The target is the crossover junction endodeoxyribonuclease RuvC from Candidatus Magasanikbacteria.

Target sequence: MIILGFDPGYHRVGWGVASGGTQKIVADAWGCIETDPTQDLPERLLHIYHDAQKILKKHRPAIVVIEKLYFAQSVTTALKVAEARGVLLLATAEFKIPVYEISPAQVKQQLTGFGAAKKFQMQEMVKIIFKMNEIPRPDDAADALALAYCGFIKIGAHYRP

Starting minibinder sequence: DYSKEREANRGKLFELIDLYKEEGKGDPDLAKRIKKEYKKIVKRLKKLIKENKDFVHQAFLYDAMYRYYFEQ

Predicted complex (target, then binder):
């Protein structure tokens, strides 16, 4: 089974592709969609959409995991992230791939068991889970791999009968 | 509240890891006490997992964390 995580951002969209299951998982590919900050927003959104289509077509995941919006940042930043997130959802829907949405606190809980886990603790857990020699770079790609892992937990587990 | 007890115990695991990195590597007696306390907390957390059938994957993660941080 293949799961893709998208970590939507204003300048960068993290993505991570994983296969296997919760007990044995492989990070197949990861990276970022990086847009040119000197371009107008519509051109940046088109770039995100185009790259998302390429990633979805190449890897053909069974599920896409995307983080829910978090409102602790400025309204301006949240709106721009929402626009990028909408583009990712549109591309995913075109491929008829189901979406699992998860909150930042839920991701932390799933990886560390600690909803208030710090950023570095999350990054080390990604390294441990995927048996990597180094924490994946950039940080957005590591966050996207964490989302993919949460997708395997959702599918493979009966935590609530 | 079992949810708060579970979260507090998991936070203690990361505190023990930090103490090991900062002081335990250079002090074999302290390292032994840190590892013993870590295993004690994991035993408690595994019991809570079985009783509540919640976050079952984390029992595996606690063992992987031990190998990663203490057996290198």
């Amino acid at each position: 089974m293949i799961i893709l995580g998208f970590d939507p951002g204003y300048h960068r969209v993290g993505w991570g592709v994983a296969s296997g299951g919760t007990q044995k998982i492989v990070a197949d590919a990861w990276g970022c969609i990086e847009t040119d900050p000197t371009q107008d927003l519509p051109e940046r959104l088109l770039h995100i959409y185009h790259d998302a289509q390429k990633i979805l077509k190449k890897h053909r995941p069974a599920i896409v995991v995307i983080e829910k919006l978090y409102f602790a940042q400025s309204v301006t930043t949240a709106l721009k992230v929402a626009e990028a997130r909408g583009v990712l959802l549109l591309a995913t829907a075109e491929f008829k791939i189901p979406v699992y949405e998860i909150s930042p606190a839920q991701v932390k809980q799933q990886l560390t068991g600690f909803g208030a886990a710090k950023k570095f603790q999350m990054q080390e857990m990604v390294k441990i889970i995927f048996k990597m020699n180094e924490i994946p770079r950039p940080d957005d790609a590591a966050d996207a791999l964490a989302l993919a892992y949460c997708g395997f937990i959702k599918i493979g587990a009966h935590y609530r009968p | 509240d079992y949810s708060k007890e579970r979260e507090a115990n998991r936070g203690k695991l990361f505190e023990l890891i930090d103490l090991y990195k900062e002081e335990g590597k250079g002090d074999p007696d302290l390292a032994k006490r840190i590892k013993k306390e870590y295993k004690k907390i994991v035993k408690r957390l595994k019991k809570l997992i079985k009783e509540n059938k919640d976050f079952v994957h984390q029992a595996f993660l606690y063992d992987a964390m031990y190998r990663y941080y203490f057996e290198q």

All the structures and binding effects described here come from a prediction model, not from laboratory measurement.

## Mutant 1: F60L

We begin with F60L, which is predicted to impair binding severely relative to the starting design, our first reference. F60 lies in the binder's third helix and only grazes target Q23. With the smaller, nonaromatic leucine, the model cannot place the binder reliably. So faint an original contact does not explain so large an effect.

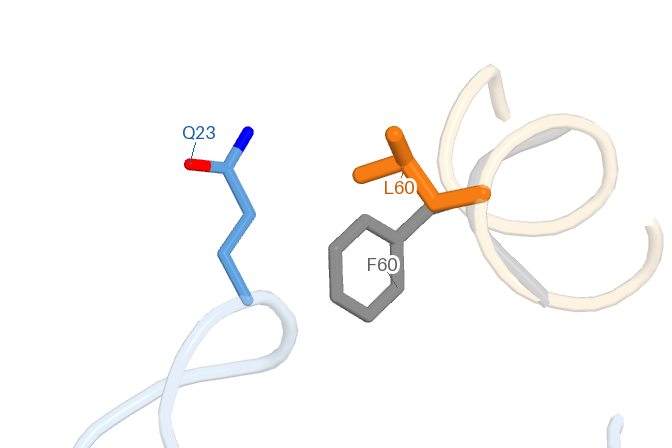
Binder substitution F60L, overlaid on the reference pose near target Q23, with the old side chain in gray, the new one in orange and target residues in blue. Only one of the repeated predictions is pictured each time, with dashes for its possible hydrogen bonds; the discussion ignores those that don't recur across predictions.

## Mutant 2: Y69F

Y69F is far inferior by the score. Near the end of the third helix, the binder's tyrosine hydrogen-bonds to target E124 and rests against E124 and I128. Phenylalanine keeps the ring but lacks the hydroxyl, and the mutant has no dependable docked position. The likely lesson is that this site needs a polar group as well as a ring.

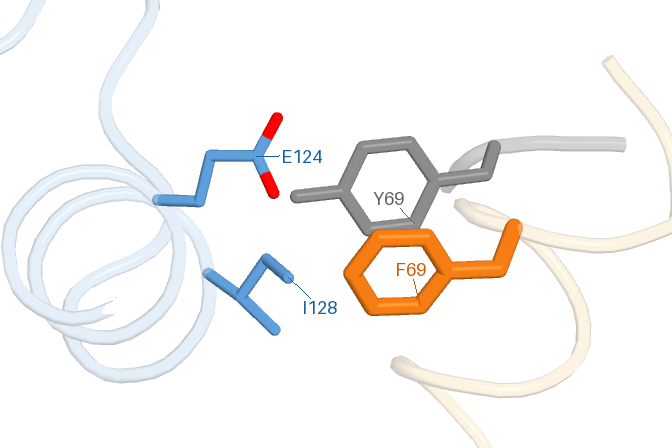
Binder substitution Y69F beside target E124 and I128.

## Mutant 3: F55N

With F55N, predicted affinity is much lower. F55 sits in the binder loop leading into the third helix, where it leans on target Q109. Asparagine is small and polar, and the model loses its hold on the complex. Perhaps a broad ring covers the flank of that glutamine in a way a short amide cannot.

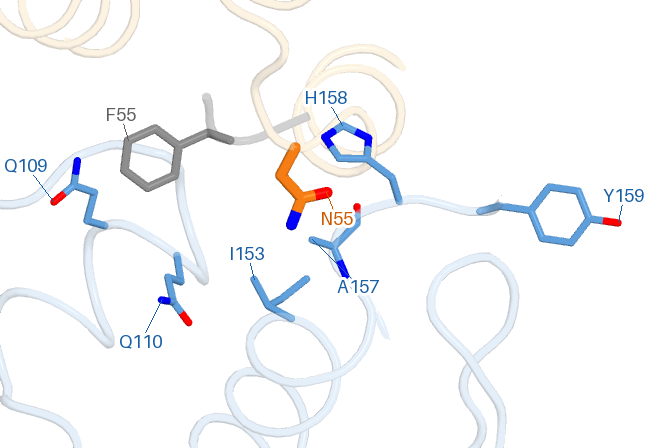
Binder substitution F55N, with target residues including Q109, Q110 and Y159.

## Mutant 4: H57T

H57T is predicted to be strongly deleterious. Early in the third helix, the binder's histidine hydrogen-bonds to both the backbone and side chain of target Q110, while nestling against Q110, Y149 and I153. The threonine mutant has no trustworthy pose. Threonine can hydrogen-bond too, but it probably lacks the reach and flat surface to serve this partly polar, partly hydrophobic site.

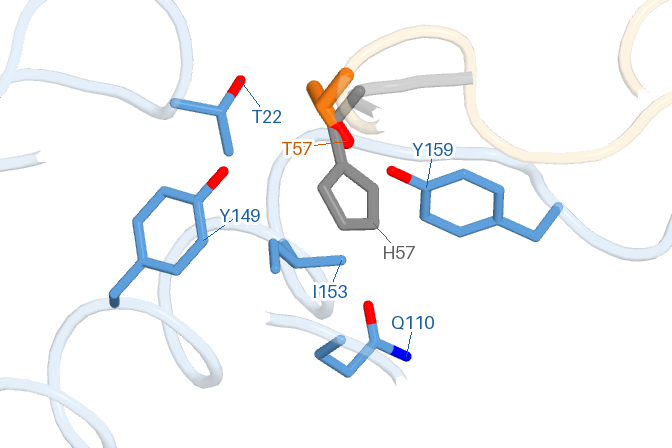
Binder substitution H57T, overlaid on the reference pose near target Q110, Y149 and I153.

## Mutant 5: K53R

Predicted affinity is lower for K53R. This binder loop residue has no lasting contact with the target, and arginine preserves its positive charge. Even so, the mutant's placement is uncertain, a result the contacts leave unexplained.

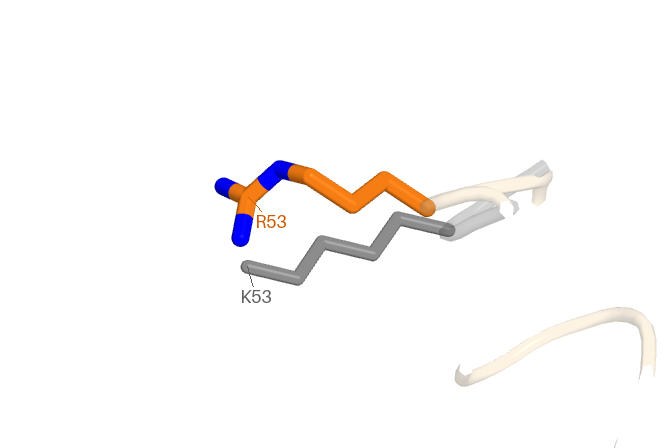
Binder substitution K53R, with no target residue near enough to be drawn.

## Mutant 6: A64M

The substitution A64M is predicted to impair binding. In the binder's third helix, A64 just brushes target I128. A longer hydrophobic side chain could in principle extend that contact, but with methionine no convincing complex emerges. There may be too little room for it.

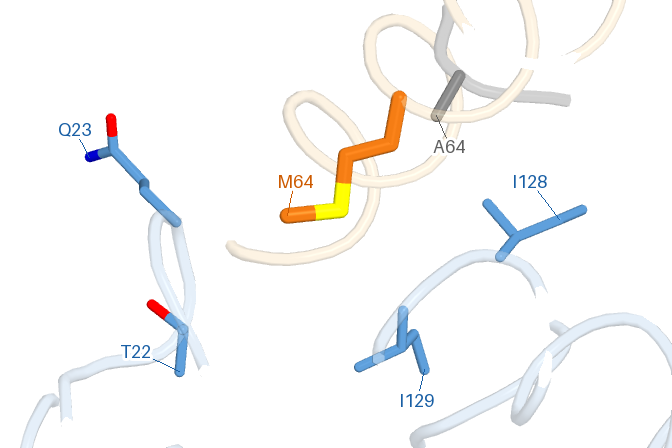
Binder substitution A64M near target Q23, I128 and I129.

## Mutant 7: F55R

F55R is inferior by the score, though less so than F55N. It too removes the binder ring that lies against target Q109, and it too leaves the docking unresolved. Arginine's long chain and flat tip may make a less poor stand-in than asparagine, but both results suggest a preference for a nonpolar ring.

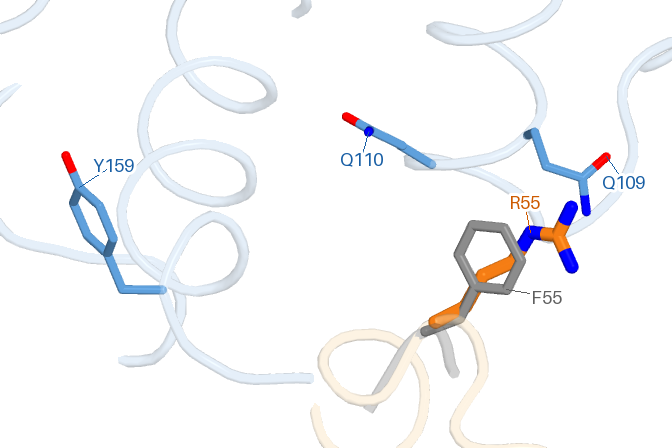
Binder substitution F55R beside target Q109, Q110 and Y159.

## Mutant 8: A64W

For A64W, predicted affinity is far lower. The binder's light touch on target I128 gives way to a bulky indole, and the model finds no secure arrangement. Methionine costs something here and tryptophan costs more, which is the trend we would expect from crowding.

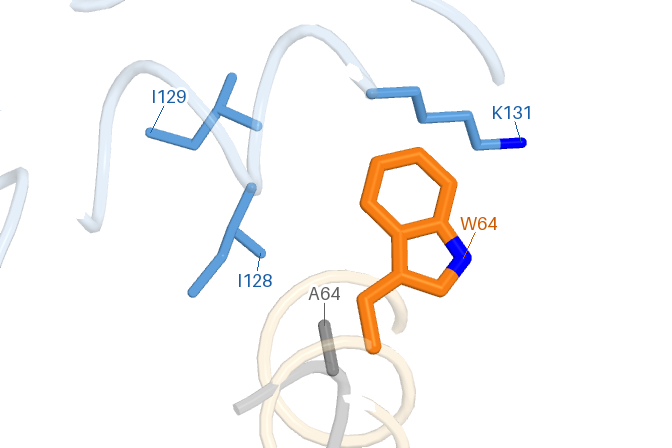
Binder substitution A64W near target I128, I129 and K131.

## Mutant 9: Y68A

Y68A is predicted to be deleterious. Late in the binder's third helix, Y68 hydrogen-bonds to target K127 and lies along K127 and I128. Alanine removes both ring and hydroxyl, and the pose becomes doubtful. Since both go at once, we cannot say which matters more.

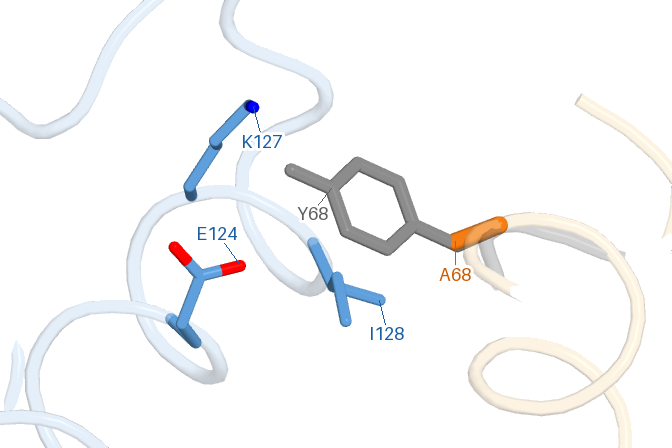
Binder substitution Y68A beside target E124, K127 and I128.

## Mutant 10: Y68R

At the same position, Y68R is predicted to impair binding, again without a reliable pose. Arginine offers length and hydrogen-bond donors, but it brings a positive charge toward target K127 and has no aromatic ring to lay on I128. Together with the alanine result, this suggests that tyrosine's particular chemistry matters here.

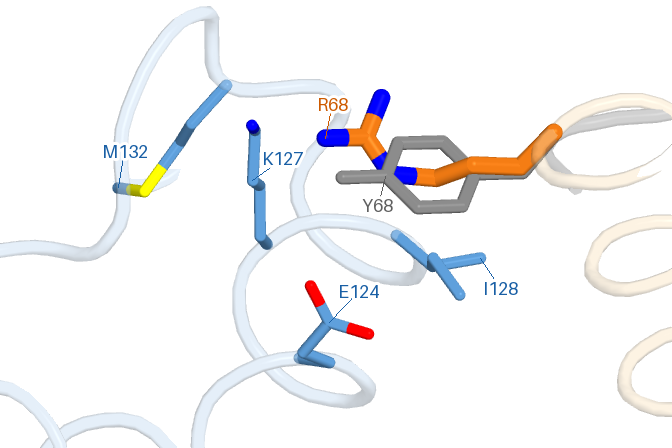
Binder substitution Y68R, overlaid on the reference pose near target E124, K127 and I128.

## Mutant 11: K21E

K21E gives lower predicted affinity. From the binder's first helix, K21 forms a salt bridge with target E124. After the charge reversal, the model cannot settle on a binding position. Repulsion between the glutamates is a plausible cause, although this mutant alone cannot separate that from loss of the bridge.

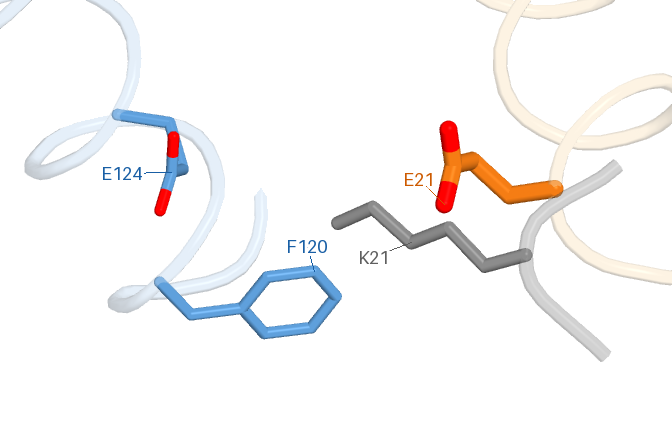
Binder substitution K21E near target F120 and E124.

## Mutant 12: F60N

F60N is predicted to be roughly neutral. Where the binder's phenylalanine skimmed target Q23, asparagine hydrogen-bonds to the backbone of Y159 and touches R160 in the target's C-terminal tail. Binder L61 also reaches target L111, while binder A64 meets target P161 and binder R67 hydrogen-bonds to its backbone.

Meanwhile, binder H57 loses its side-chain hydrogen bond to target Q110 and its contact with Y149. The gains and losses may cancel, and the starting design remains the reference.

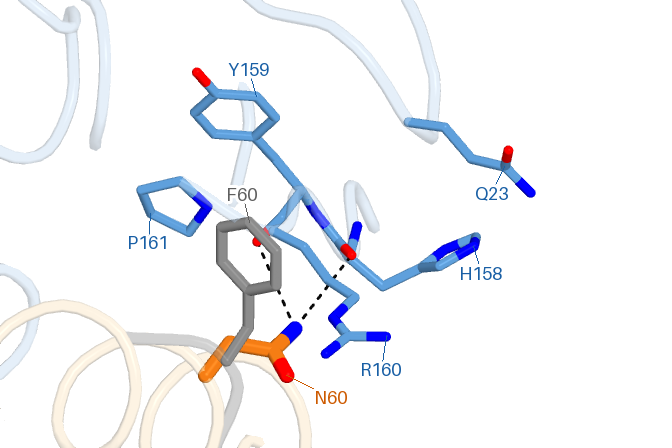
Binder substitution F60N, with target Q23, Y159, R160 and P161.

## Mutant 13: F14D

By the score, F14D is inferior. F14 projects from the binder's first helix onto target T112 and Q121. Aspartate replaces that broad nonpolar surface with a short, charged group, and the complex is no longer well defined. Lost packing and the cost of burying a charge could both contribute.

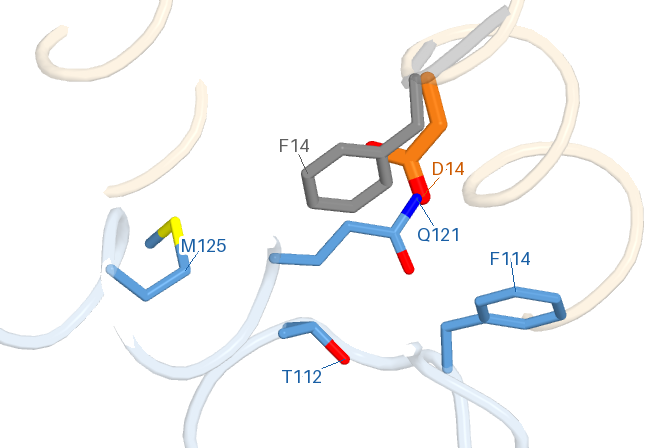
Binder substitution F14D, overlaid on the reference pose near target T112, F114, Q121 and M125.

## Mutant 14: L61Y

L61Y is predicted to impair binding greatly. In the middle of the binder's third helix, leucine fits against hydrophobic target residues M125 and I129. Tyrosine yields no credible docking. Its rigid ring is probably too large for this spot, and its hydroxyl may be poorly accommodated.

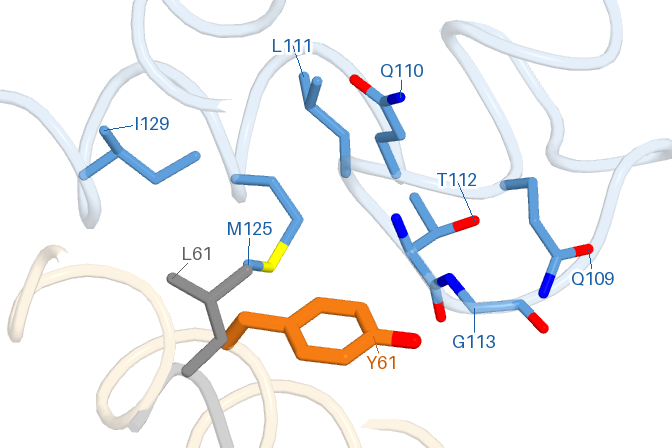
Binder substitution L61Y among target residues including L111, M125 and I129.

## Mutant 15: Q58L

Q58L is predicted to improve binding. In the binder's third helix, glutamine hydrogen-bonds to the backbone of target Q109, whereas leucine lies against target G113. Binder L61 gains contact with target L111, and binder F55 loses contact with target Q109.

Glycine leaves its backbone exposed, and covering that surface with a nonpolar side chain appears to be worth more than the hydrogen bond. We carry Q58L forward in the new reference.

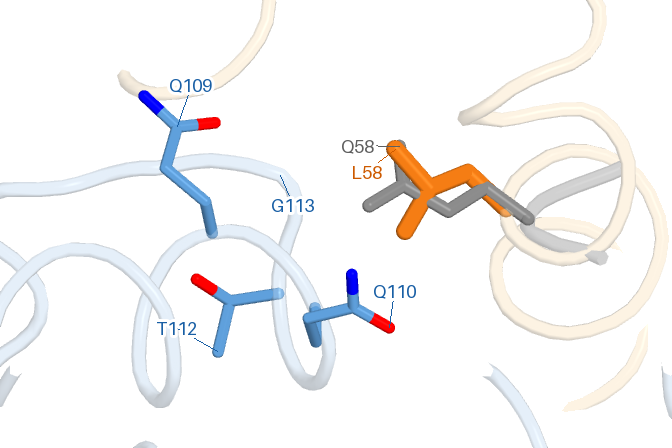
Binder substitution Q58L beside target Q109, T112 and G113.

## Mutant 16: F60L with L58

Made on this new reference, F60L is predicted to be about neutral, and it is not kept. Binder F60 now rests on target H158 and R160, and leucine preserves those contacts. The same substitution was strongly deleterious in the starting design, so its effect depends on context. Possibly L58 steadies the interface enough to tolerate it.

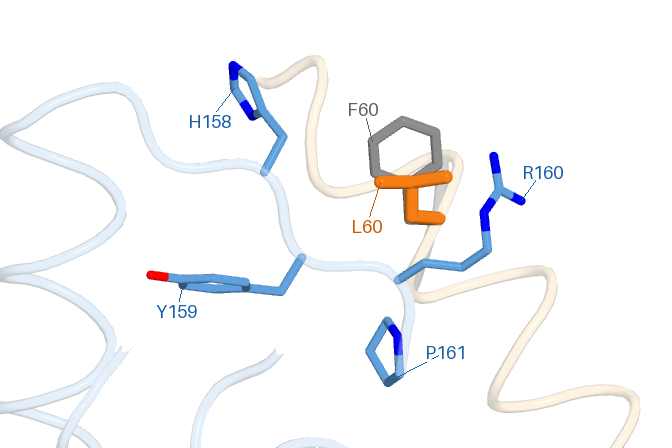
Binder substitution F60L beside target H158, Y159, R160 and P161.

## Mutant 17: E7K

Predicted affinity is lower with E7K. In the reference, this glutamate in the binder's first helix touches target F114 and hydrogen-bonds to Q109 and the backbone of G115. Lysine keeps no consistent target contact, although binder F14 gains one with target M125. The site seems to need a hydrogen-bond acceptor, a role lysine's side chain cannot fill.

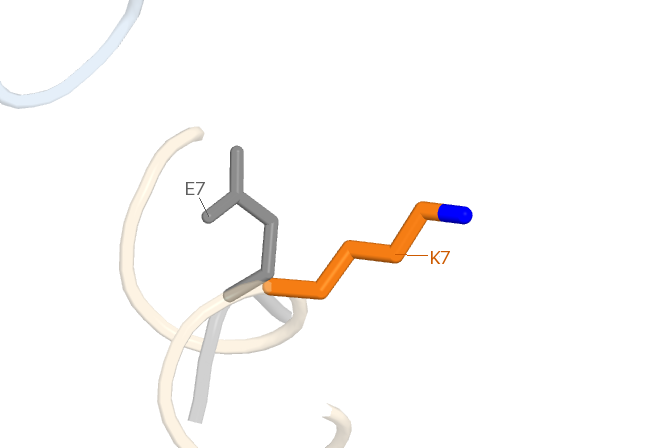
Binder substitution E7K, with the earlier binder overlaid on the mutant's pose and no target residue near enough to be drawn.

## Mutant 18: R10A

R10A is far superior by the score. The arginine, in the binder's first helix, touches target G113 and hydrogen-bonds to its backbone. Alanine sits against both G113 and F114, and binder R6, a helical turn away, takes over the backbone hydrogen bond. Binder F14 gains contact with target M125, and binder F55 returns to target Q109.

A small side chain may let the helix fit more snugly against this target loop while a neighbor supplies the polar bond. R10A joins Q58L in the reference.

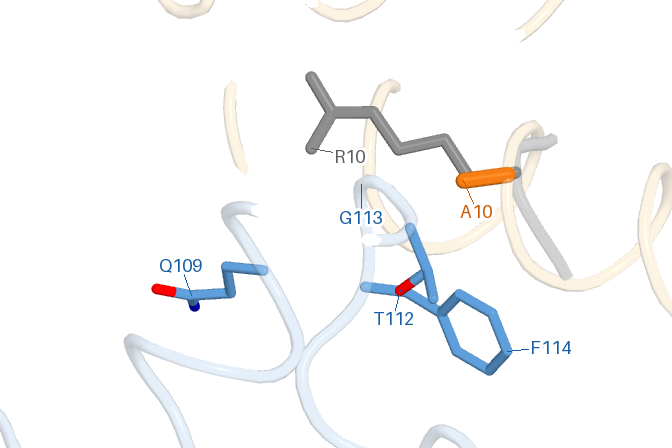
Binder substitution R10A beside target Q109, T112, G113 and F114.

## Mutant 19: K21W

With K21W, predicted affinity is essentially unchanged, so the reference keeps its lysine. The salt bridge to target E124 disappears, and tryptophan makes no stable target contact. Binder Y68, however, now touches and hydrogen-bonds to E124, which may compensate. The bridge thus looks dispensable in this background, and the earlier cost of K21E may reflect repulsion.

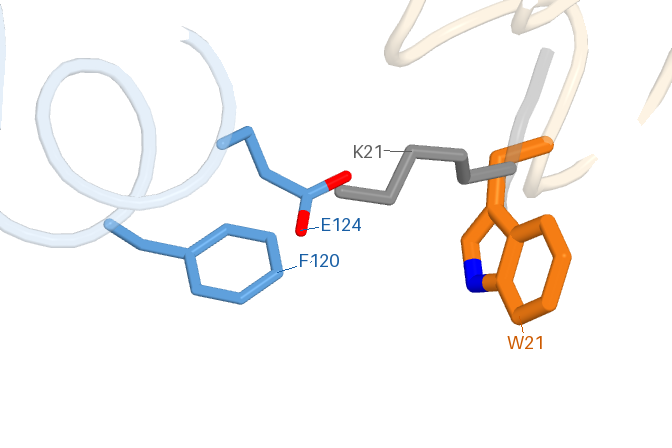
Binder substitution K21W near target F120 and E124.

## What the predictions favor

The best design carries R10A and Q58L. It is far superior to the start by the score, and its interface is modelled with confidence.

Final minibinder sequence: DYSKEREANAGKLFELIDLYKEEGKGDPDLAKRIKKEYKKIVKRLKKLIKENKDFVHLAFLYDAMYRYYFEQ

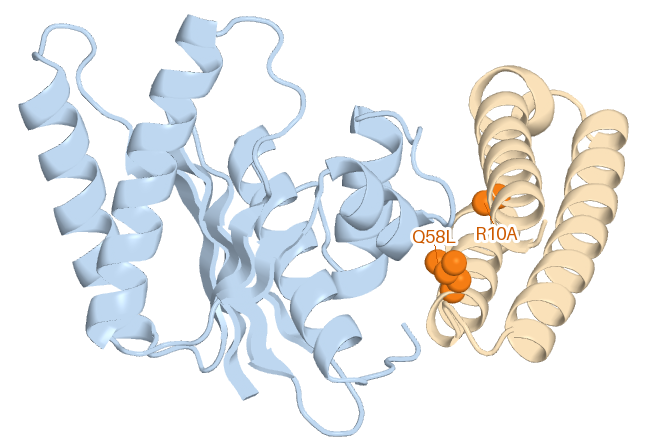
The final complex, with the target in pale blue, the binder in pale orange and the side chains that differ from the start as orange spheres.

Around the target loop at G113 and F114, the predictions favor close, nonpolar coverage: a small alanine at binder position 10 and leucine at 58. Polar partners flank this patch, with binder R6 bonding to the G113 backbone and binder E7 to target Q109 and the G115 backbone.

Along the target helix bearing M125 and I129, they favor hydrophobic side chains of the appropriate size: phenylalanine at binder position 14 and leucine at 61, with a small residue nearby at 64. Where target E124 and K127 border I128, they favor tyrosines at binder positions 68 and 69, offering both a ring and a hydroxyl. Near target Q109 and Q110, they favor phenylalanine at binder position 55 and histidine at 57. Binder positions 21 and 60 allow some variation, depending on the residue and the background.

The predictions argue against extra bulk at binder positions 10, 61 and 64, negative charge at 14 or 21, and positive charge at 7 or 68. They also disfavor giving up the rings at 14, 55, 57 and 68, or the hydroxyl at 69.